# Designing a minibinder against a bacterial four-helix bundle protein

Target, a bacterial four-helix bundle protein: MKPHQNLEVWKQSFALVKKLYILTSTFPLEERFGLISQIRRACTSIPVNIAEGAARRSDKELQQFLYIALGSASELDTLLLLATELNFLSAKEFELISIDLDSIFKLLLGFINMVKKRIKV

Starting binder: QFLLSSRSGSRRFSSPEELIEYVLDKAFERNREYLDFGKDLFGEDDEIYNVFLSSFKNNFPFFLSLF

Computed backbone of the complex, before any changes:
Amino acid sequence: MKPHQNLEVWKQSFALVKKLYILTSTFPLEERFGLISQIRRACTSIPVNIAEGAARRSDKELQQFLYIALGSASELDTLLLLATELNFLSAKEFELISIDLDSIFKLLLGFINMVKKRIKV
Amino acid sequence: QFLLSSRSGSRRFSSPEELIEYVLDKAFERNREYLDFGKDLFGEDDEIYNVFLSSFKNNFPFFLSLF
Repeated sequence: MKPHQNLEVWKQSFALVKKLYILTSTFPLEERFGLISQIRRACTSIPVNIAEGAARRSDKELQQFLYIALGSASELDTLLLLATELNFLSAKEFELISIDLDSIFKLLLGFINMVKKRIKV
Repeated sequence: QFLLSSRSGSRRFSSPEELIEYVLDKAFERNREYLDFGKDLFGEDDEIYNVFLSSFKNNFPFFLSLF
């Protein structure tokens, strides 16, 4: 098992990728290279950057990858809100995904806090 | 003539730019909770603020390109 696979934030972000690939498969095919691809890129970036950071020796490098993951989560939130305003997602679907994304945001900020404390000690 | 029904009370948008401005403002409002959460954990962090600001403010052309 790789180091990042024990991280709750990685597990939840990986599970979110699976949900969003399924969910975006119902979007109009006209969005295949637009909104679909961008949602899928943003959501996969979260666990990928967590894994990249976890593989580094330096806490400074880990922190930078966690900032990238956080930015991807914020971009994903915006993309999902846009998809909802365009009626590609129902309000209920967006609400359920938002619960998952809320947890990921808080776990990322908690992880950044722990790393910041390690750097300053 | 860009006419969309918005989930937010049947709002209509006259252009993709208007829709994107609305969405970016709403996304920033939603993300303020996380900025506050971070502030409670480790205090002010300009880099965290810039992460959220960059994904919101500097991404207007990106979101517009989706149309």

All structures and binding effects described here were computed, and none was measured.

## The central helical surface

Round 1 swapped V to Y at position 23 and N to P at position 31, both in the binder's first helix. V23 had rested against target L81, L82 and E85, and N31 had hydrogen-bonded to target S74. The variant's predicted affinity decreased sharply from the baseline, the starting design. No reliable bound arrangement emerged. Tyrosine may have been too bulky for the site, while proline cannot donate the backbone hydrogen bond a helix needs.

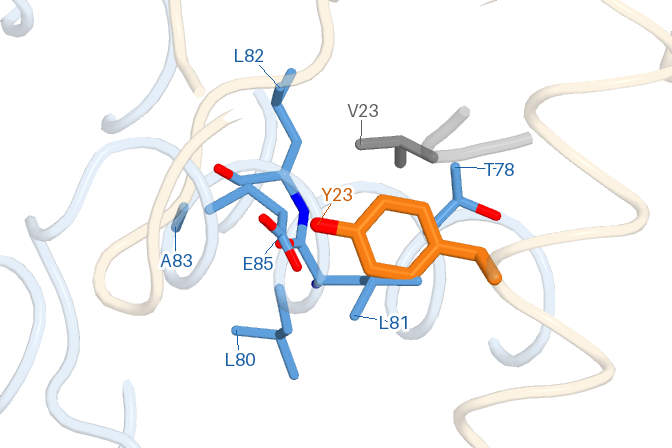
V to Y at position 23, laid onto the earlier pose near target L81, L82 and E85, with the old side chain gray, the new one orange and target residues blue. The close-ups each come from a single predicted structure, whose polar contacts are dashed; the text goes by what most predictions agree on, which may be fewer bonds.

Round 2 swapped A to N at position 27, which had touched target T78, and E to W at position 47, a second-helix residue beside target Y67. With these swaps, modelled binding appeared greatly diminished. N27 hydrogen-bonded to target D77 and T78, and W47 still met Y67, but the binder's N31 and D45 lost their hydrogen bonds. The larger side chains may have displaced their neighbors.

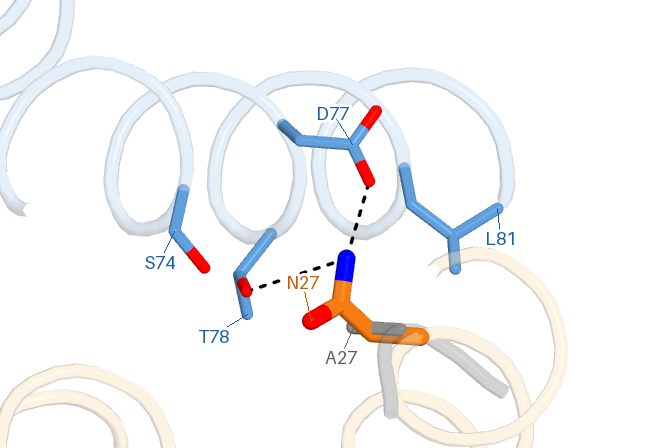
A to N at position 27, with target S74, D77, T78 and L81.

Round 3 swapped R to L at position 30 and F to K at position 63. Binder R30 had formed a salt bridge with target D77, hydrogen-bonded to S98 and touched F94, while F63 lay against target T78 and L79. The pair pushed predicted binding far downward. The complex could not be modelled with confidence. Removing a charge partner and placing lysine on a largely nonpolar patch were both plausible causes.

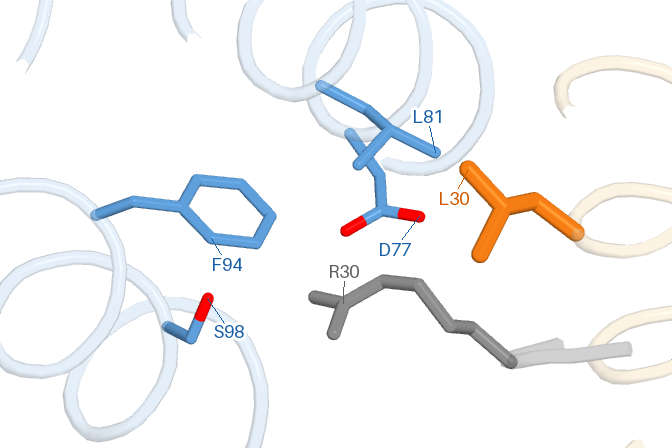
R to L at position 30, laid onto the earlier pose beside target D77, L81, F94 and S98.

Round 4 swapped L to A at position 41, F to M at position 63 and F to W at position 67. The old residues had touched target L109 and N113, T78 and L79, and L86, respectively. Relative to the baseline, the swaps raised predicted affinity, and all three were carried forward. A41 made no lasting contact, M63 met target T78 and L82, and W67 stayed on L86. Flexible methionine and broad tryptophan may have fitted these leucines better, although no swap was tested alone.

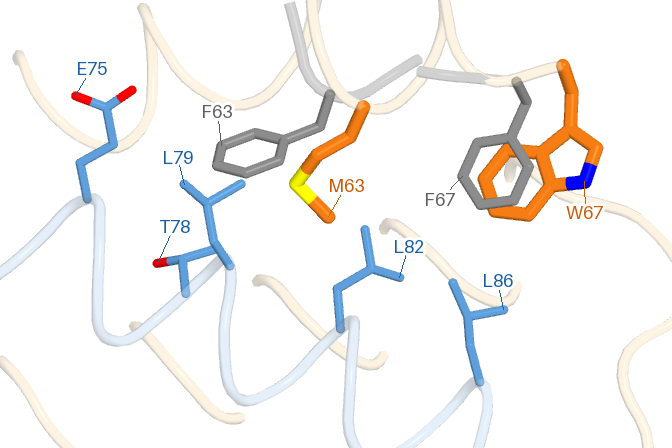
F to M at position 63 and F to W at position 67, with target T78, L79, L82 and L86.

Round 5 swapped R to M at position 7, Y to L at position 22 and A to D at position 27. These binder residues had contacted target A91, E85 and T78, respectively. Predicted affinity decreased steeply. The binder shifted, leaving M7 and L22 with only glancing contacts. D27 hydrogen-bonded to target T78 but sat near D77, so repulsion between the two acids probably contributed.

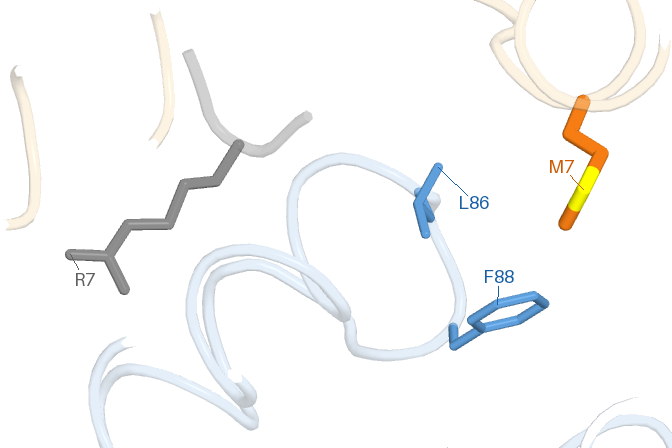
R to M at position 7, with the old binder laid onto the new pose near target L86 and F88.

## The nonpolar flank and the polar contacts

Round 6 swapped F to A at position 37 and V to I at position 51. Binder F37 had covered target K106 and L109, and V51 had touched target Y67 and L70. In their presence, computed binding appeared much weaker. I51 kept both partners, whereas A37 no longer held any. Losing the aromatic ring was the likelier cause, though the bulkier isoleucine could also have contributed.

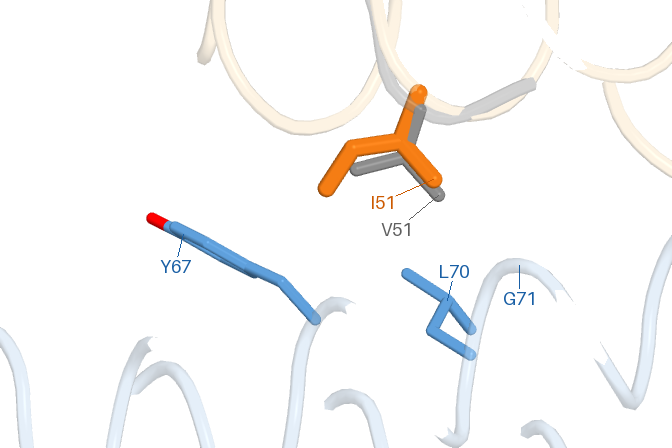
V to I at position 51, with target Y67, L70 and G71.

Round 7 swapped R to V at position 30 and Y to F at position 34. In the baseline, R30 bridged target D77 and D102 and hydrogen-bonded to S98, while Y34 hydrogen-bonded to D102 and leaned on F105. Together they drove predicted binding far downward. No dependable complex was obtained. Neither new side chain could form hydrogen bonds, which probably left the target's aspartates without their partners.

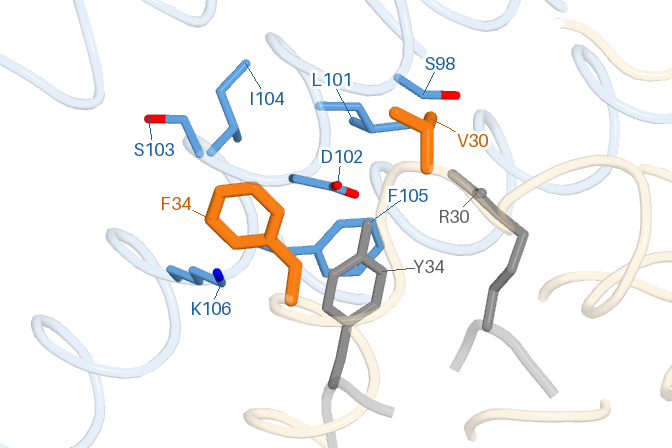
Y to F at position 34 and R to V at position 30, laid onto the earlier pose near target S98, D102 and F105.

Round 8 swapped R to A at position 7 and N to R at position 58. Binder R7, in a loop, had touched target A91, and N58 had no persistent target contact. Against the baseline, this raised predicted affinity, and both swaps were kept. A7 settled against target T84 and E85, hydrogen-bonding to E85 through its backbone, while R58 brushed target G71 and E75. A closer-fitting loop or attraction to the acidic E75 could explain the gain.

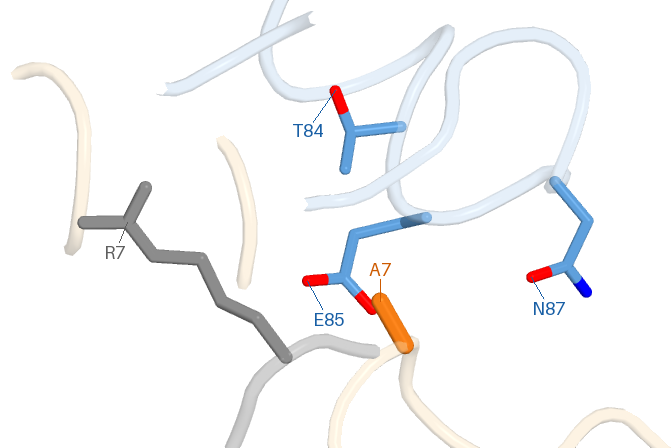
R to A at position 7, with the old binder laid onto the new pose beside target T84, E85 and N87.

## The second helix along target Y67 to E75

Round 9 swapped E to P at position 47 and S to G at position 55. Binder E47 had lain against target Y67, and S55 had hydrogen-bonded to target S74 and the backbone of E75. The variant's expected affinity decreased greatly. P47 only grazed Y67, G55 kept just a backbone bond to E75, and binder N31 also lost its bond to S74. Besides these losses, glycine and proline may have destabilized the helix.

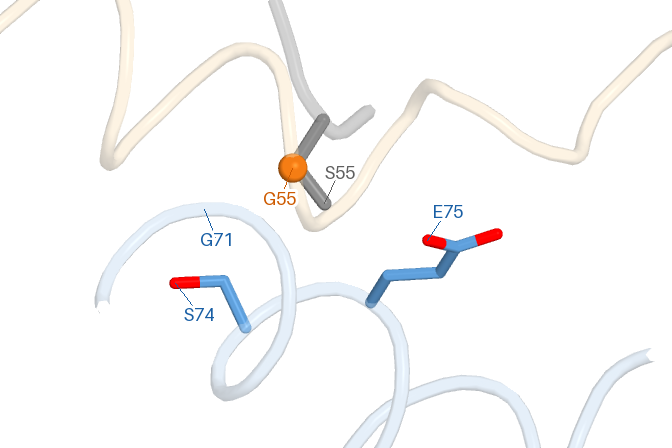
S to G at position 55, with target G71, S74 and E75.

Round 10 again swapped E to P at position 47 and S to G at position 55, the partners of target Y67, S74 and E75. It added S to T at position 8, a loop residue without a regular contact. Modelled binding again appeared greatly diminished. P47 now rested on Y67, but G55 merely skimmed the target. T8 found no partner, which may be why it offered no rescue.

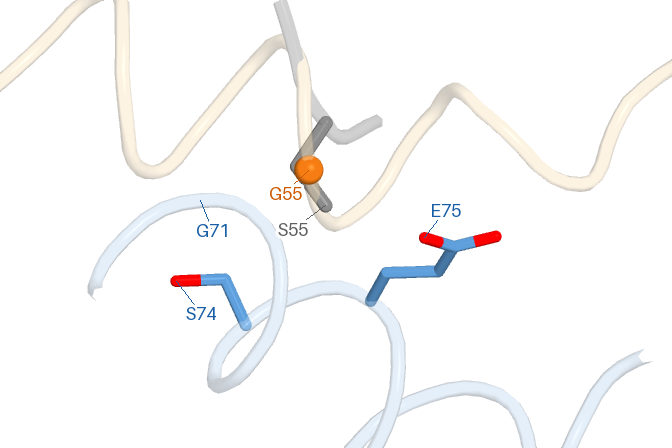
S to G at position 55 in the round 10 variant, with target G71, S74 and E75.

Round 11 swapped S to T at position 55 and R to K at position 58. Binder S55 had bonded to target S74 and E75, and R58 had lightly touched G71 and E75. These swaps pushed predicted binding downward. T55 touched S74 and E75 without the hydrogen bonds, and K58 lost contact. Threonine's methyl group may have misaligned its hydroxyl, and lysine has less reach than arginine.

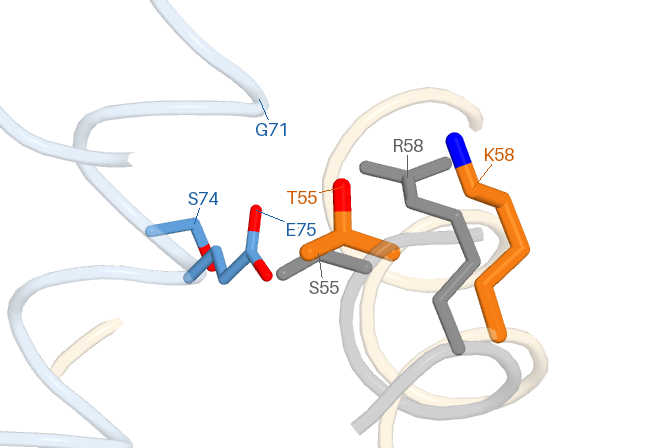
S to T at position 55 and R to K at position 58, with target G71, S74 and E75.

## Target D102 and the edges of the site

Round 12 swapped Y to F at position 34, S to G at position 55 and F to L at position 56. Binder Y34 had hydrogen-bonded to target D102, S55 had bonded to S74 and E75, and F56 had no stable target contact. Compared with the baseline, predicted affinity was lowered substantially. F34 spread across target D102, F105, K106 and L109, and L56 made backbone bonds to S74 and T78. These additions apparently did not offset losing two hydroxyl groups.

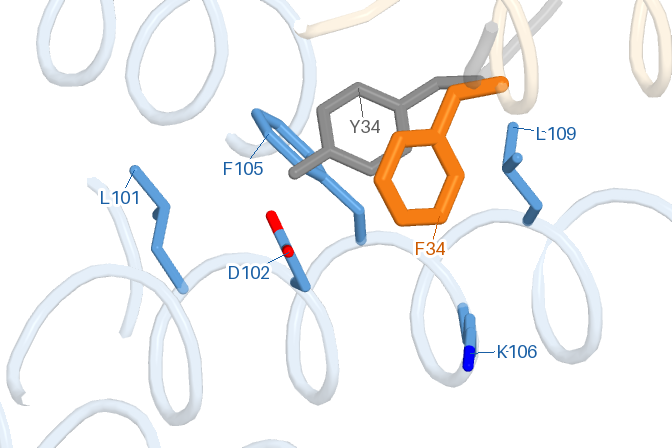
Y to F at position 34, with target D102, F105, K106 and L109.

Round 13 swapped Y to F at position 34, the partner of target D102 and F105, and F to Q at position 42, which had covered target L109, G110 and N113. Predicted affinity decreased. F34 kept its packing without the hydrogen bond, Q42 came away from the target, and binder R30 lost its bond to S98. Polar glutamine was probably a poor substitute for a ring on this patch.

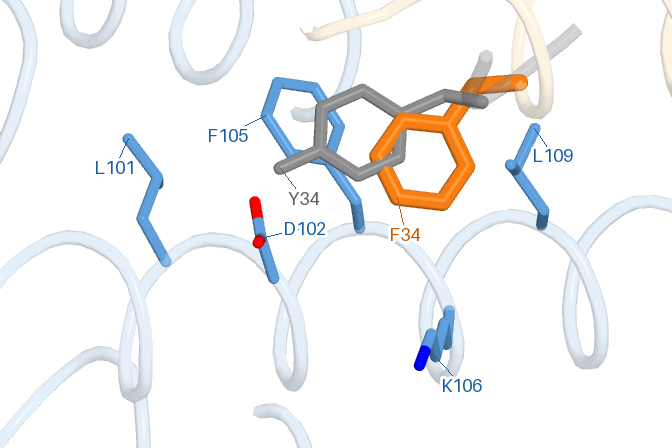
Y to F at position 34 in the round 13 variant, with target L101, D102, F105, K106 and L109.

Round 14 swapped S to T at position 8, which had no lasting contact, and V to A at position 51, which had rested on target Y67 and L70. Computed binding appeared essentially unaffected, and the baseline was retained. T8 stayed free, and A51 grazed target Y67, L70 and G71. New packing by binder D45 and S55 may have compensated for the smaller side chain.

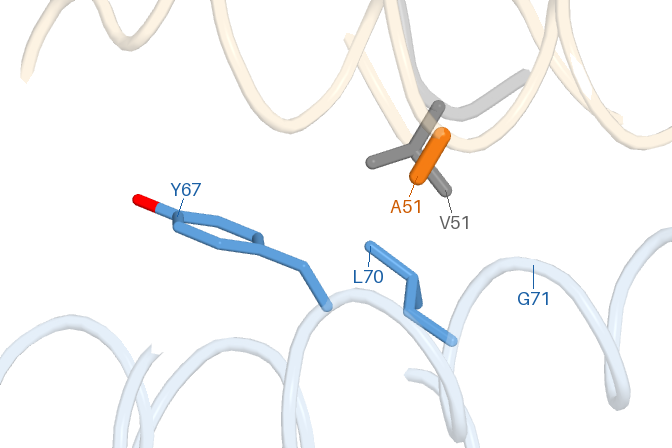
V to A at position 51, with target Y67, L70 and G71.

Round 15 swapped Y to F at position 34 and E to P at position 47, which had met target D102 and F105, and Y67, respectively. The combination sent predicted binding far downward. F34 lacked the bond to D102, P47 scarcely reached Y67, and binder R30 again lost S98. Every variant with P47 had fared very poorly, suggesting that proline did not suit the start of this helix, though it was never tested alone.

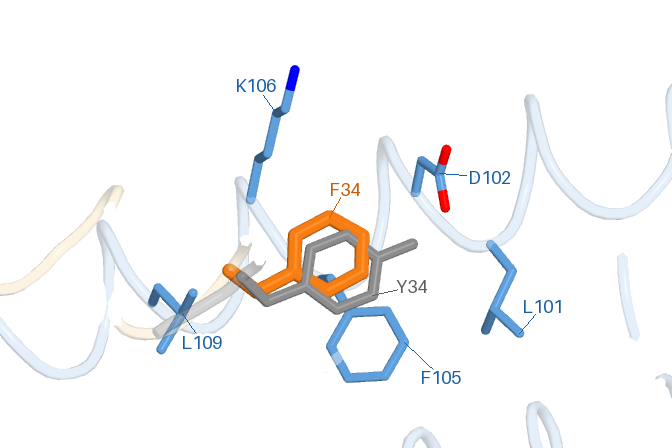
Y to F at position 34 in the round 15 variant, with target D102, F105 and K106.

Round 16 swapped Y to F at position 34, beside target D102 and F105, and N to A at position 59. Binder N59 had touched target E75 and hydrogen-bonded to T78. Relative to the baseline, this lowered predicted affinity. F34 retained only packing, A59 just brushed T78, and binder R30 once more lost S98. That recurring loss suggested that the Y34 hydroxyl helped organize the neighboring polar contacts.

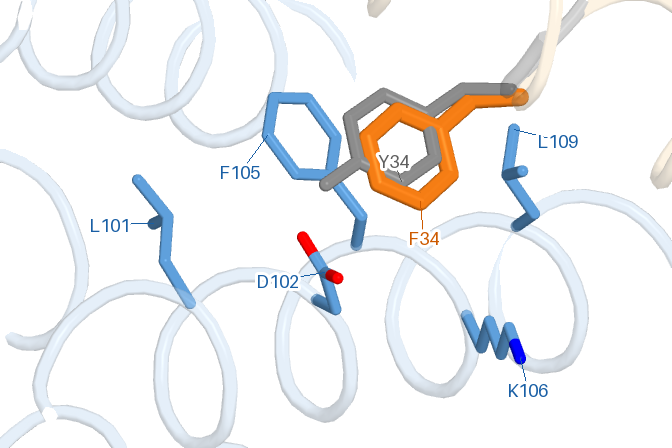
Y to F at position 34 in the round 16 variant, with target L101, D102 and F105.

Round 17 swapped A to D at position 27, Y to E at position 34 and F to Y at position 52. Binder A27 had touched target T78, Y34 had bonded to D102, and F52 had nestled against L70, S74 and F105. Expected affinity decreased sharply. No trustworthy binding mode was found. The new acids probably faced target D77 and D102, and Y52 may have buried an unpaired hydroxyl.

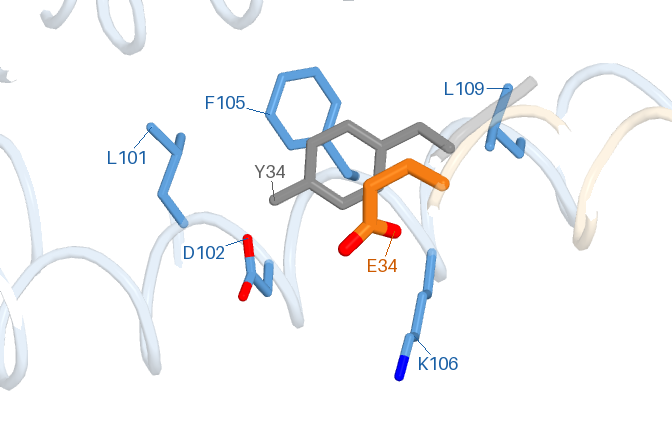
Y to E at position 34, with target D102, F105 and K106.

Round 18 swapped E to D at position 47 and L to I at position 66, which had touched target Y67 and G34, respectively. With these swaps, modelled binding appeared diminished. D47 hydrogen-bonded to target Y67, but binder D45 lost its own bond there. I66 left G34 and only grazed L82, perhaps because its branching fitted the site less well.

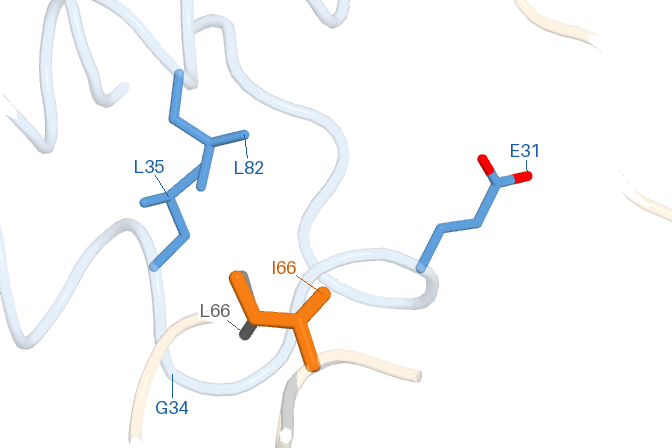
L to I at position 66, with target E31, G34, L35 and L82.

## What the target wants from a binder

The best design came from round 8. It carried A7, A41, R58, M63 and W67, and was predicted to bind better than the start, with a confidently modelled interface.

Final binder: QFLLSSASGSRRFSSPEELIEYVLDKAFERNREYLDFGKDAFGEDDEIYNVFLSSFKRNFPFMLSLW

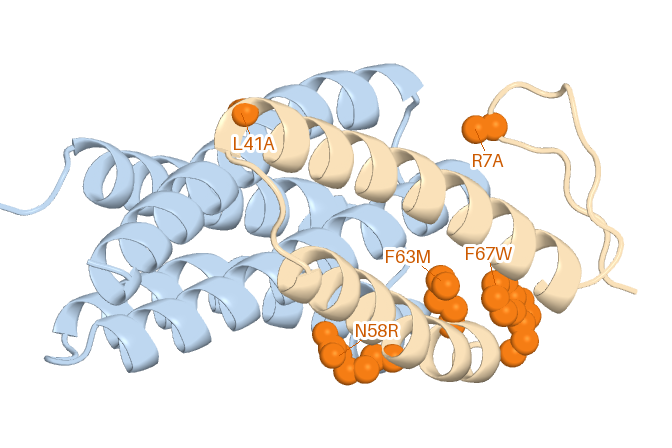
The final complex, with the target pale blue, the binder pale orange and side chains that differ from the start as orange spheres.

Because swaps came in groups, preferences at single positions remained inferences. The predictions favored a polar center, with binder R30 between target D77 and D102, the Y34 hydroxyl on D102, N31 and S55 on S74, and N59 on T78.

Around it, they favored nonpolar side chains. Binder F37, F42, I48 and F52 covered the flank around target L70, F105, K106 and L109, while V23, F62, M63, L66 and W67 covered the surface from target G34 and L35 to L79, L82 and L86. Small residues suited binder positions 7 and 27, arginine suited 58, and alanine was tolerated at 41 and 51.

The predictions disfavored acids facing target D77 or D102, proline or glycine at the helical contacts tested, removing the hydroxyl at binder position 34 or 55, and giving up the ring at 37 or 42.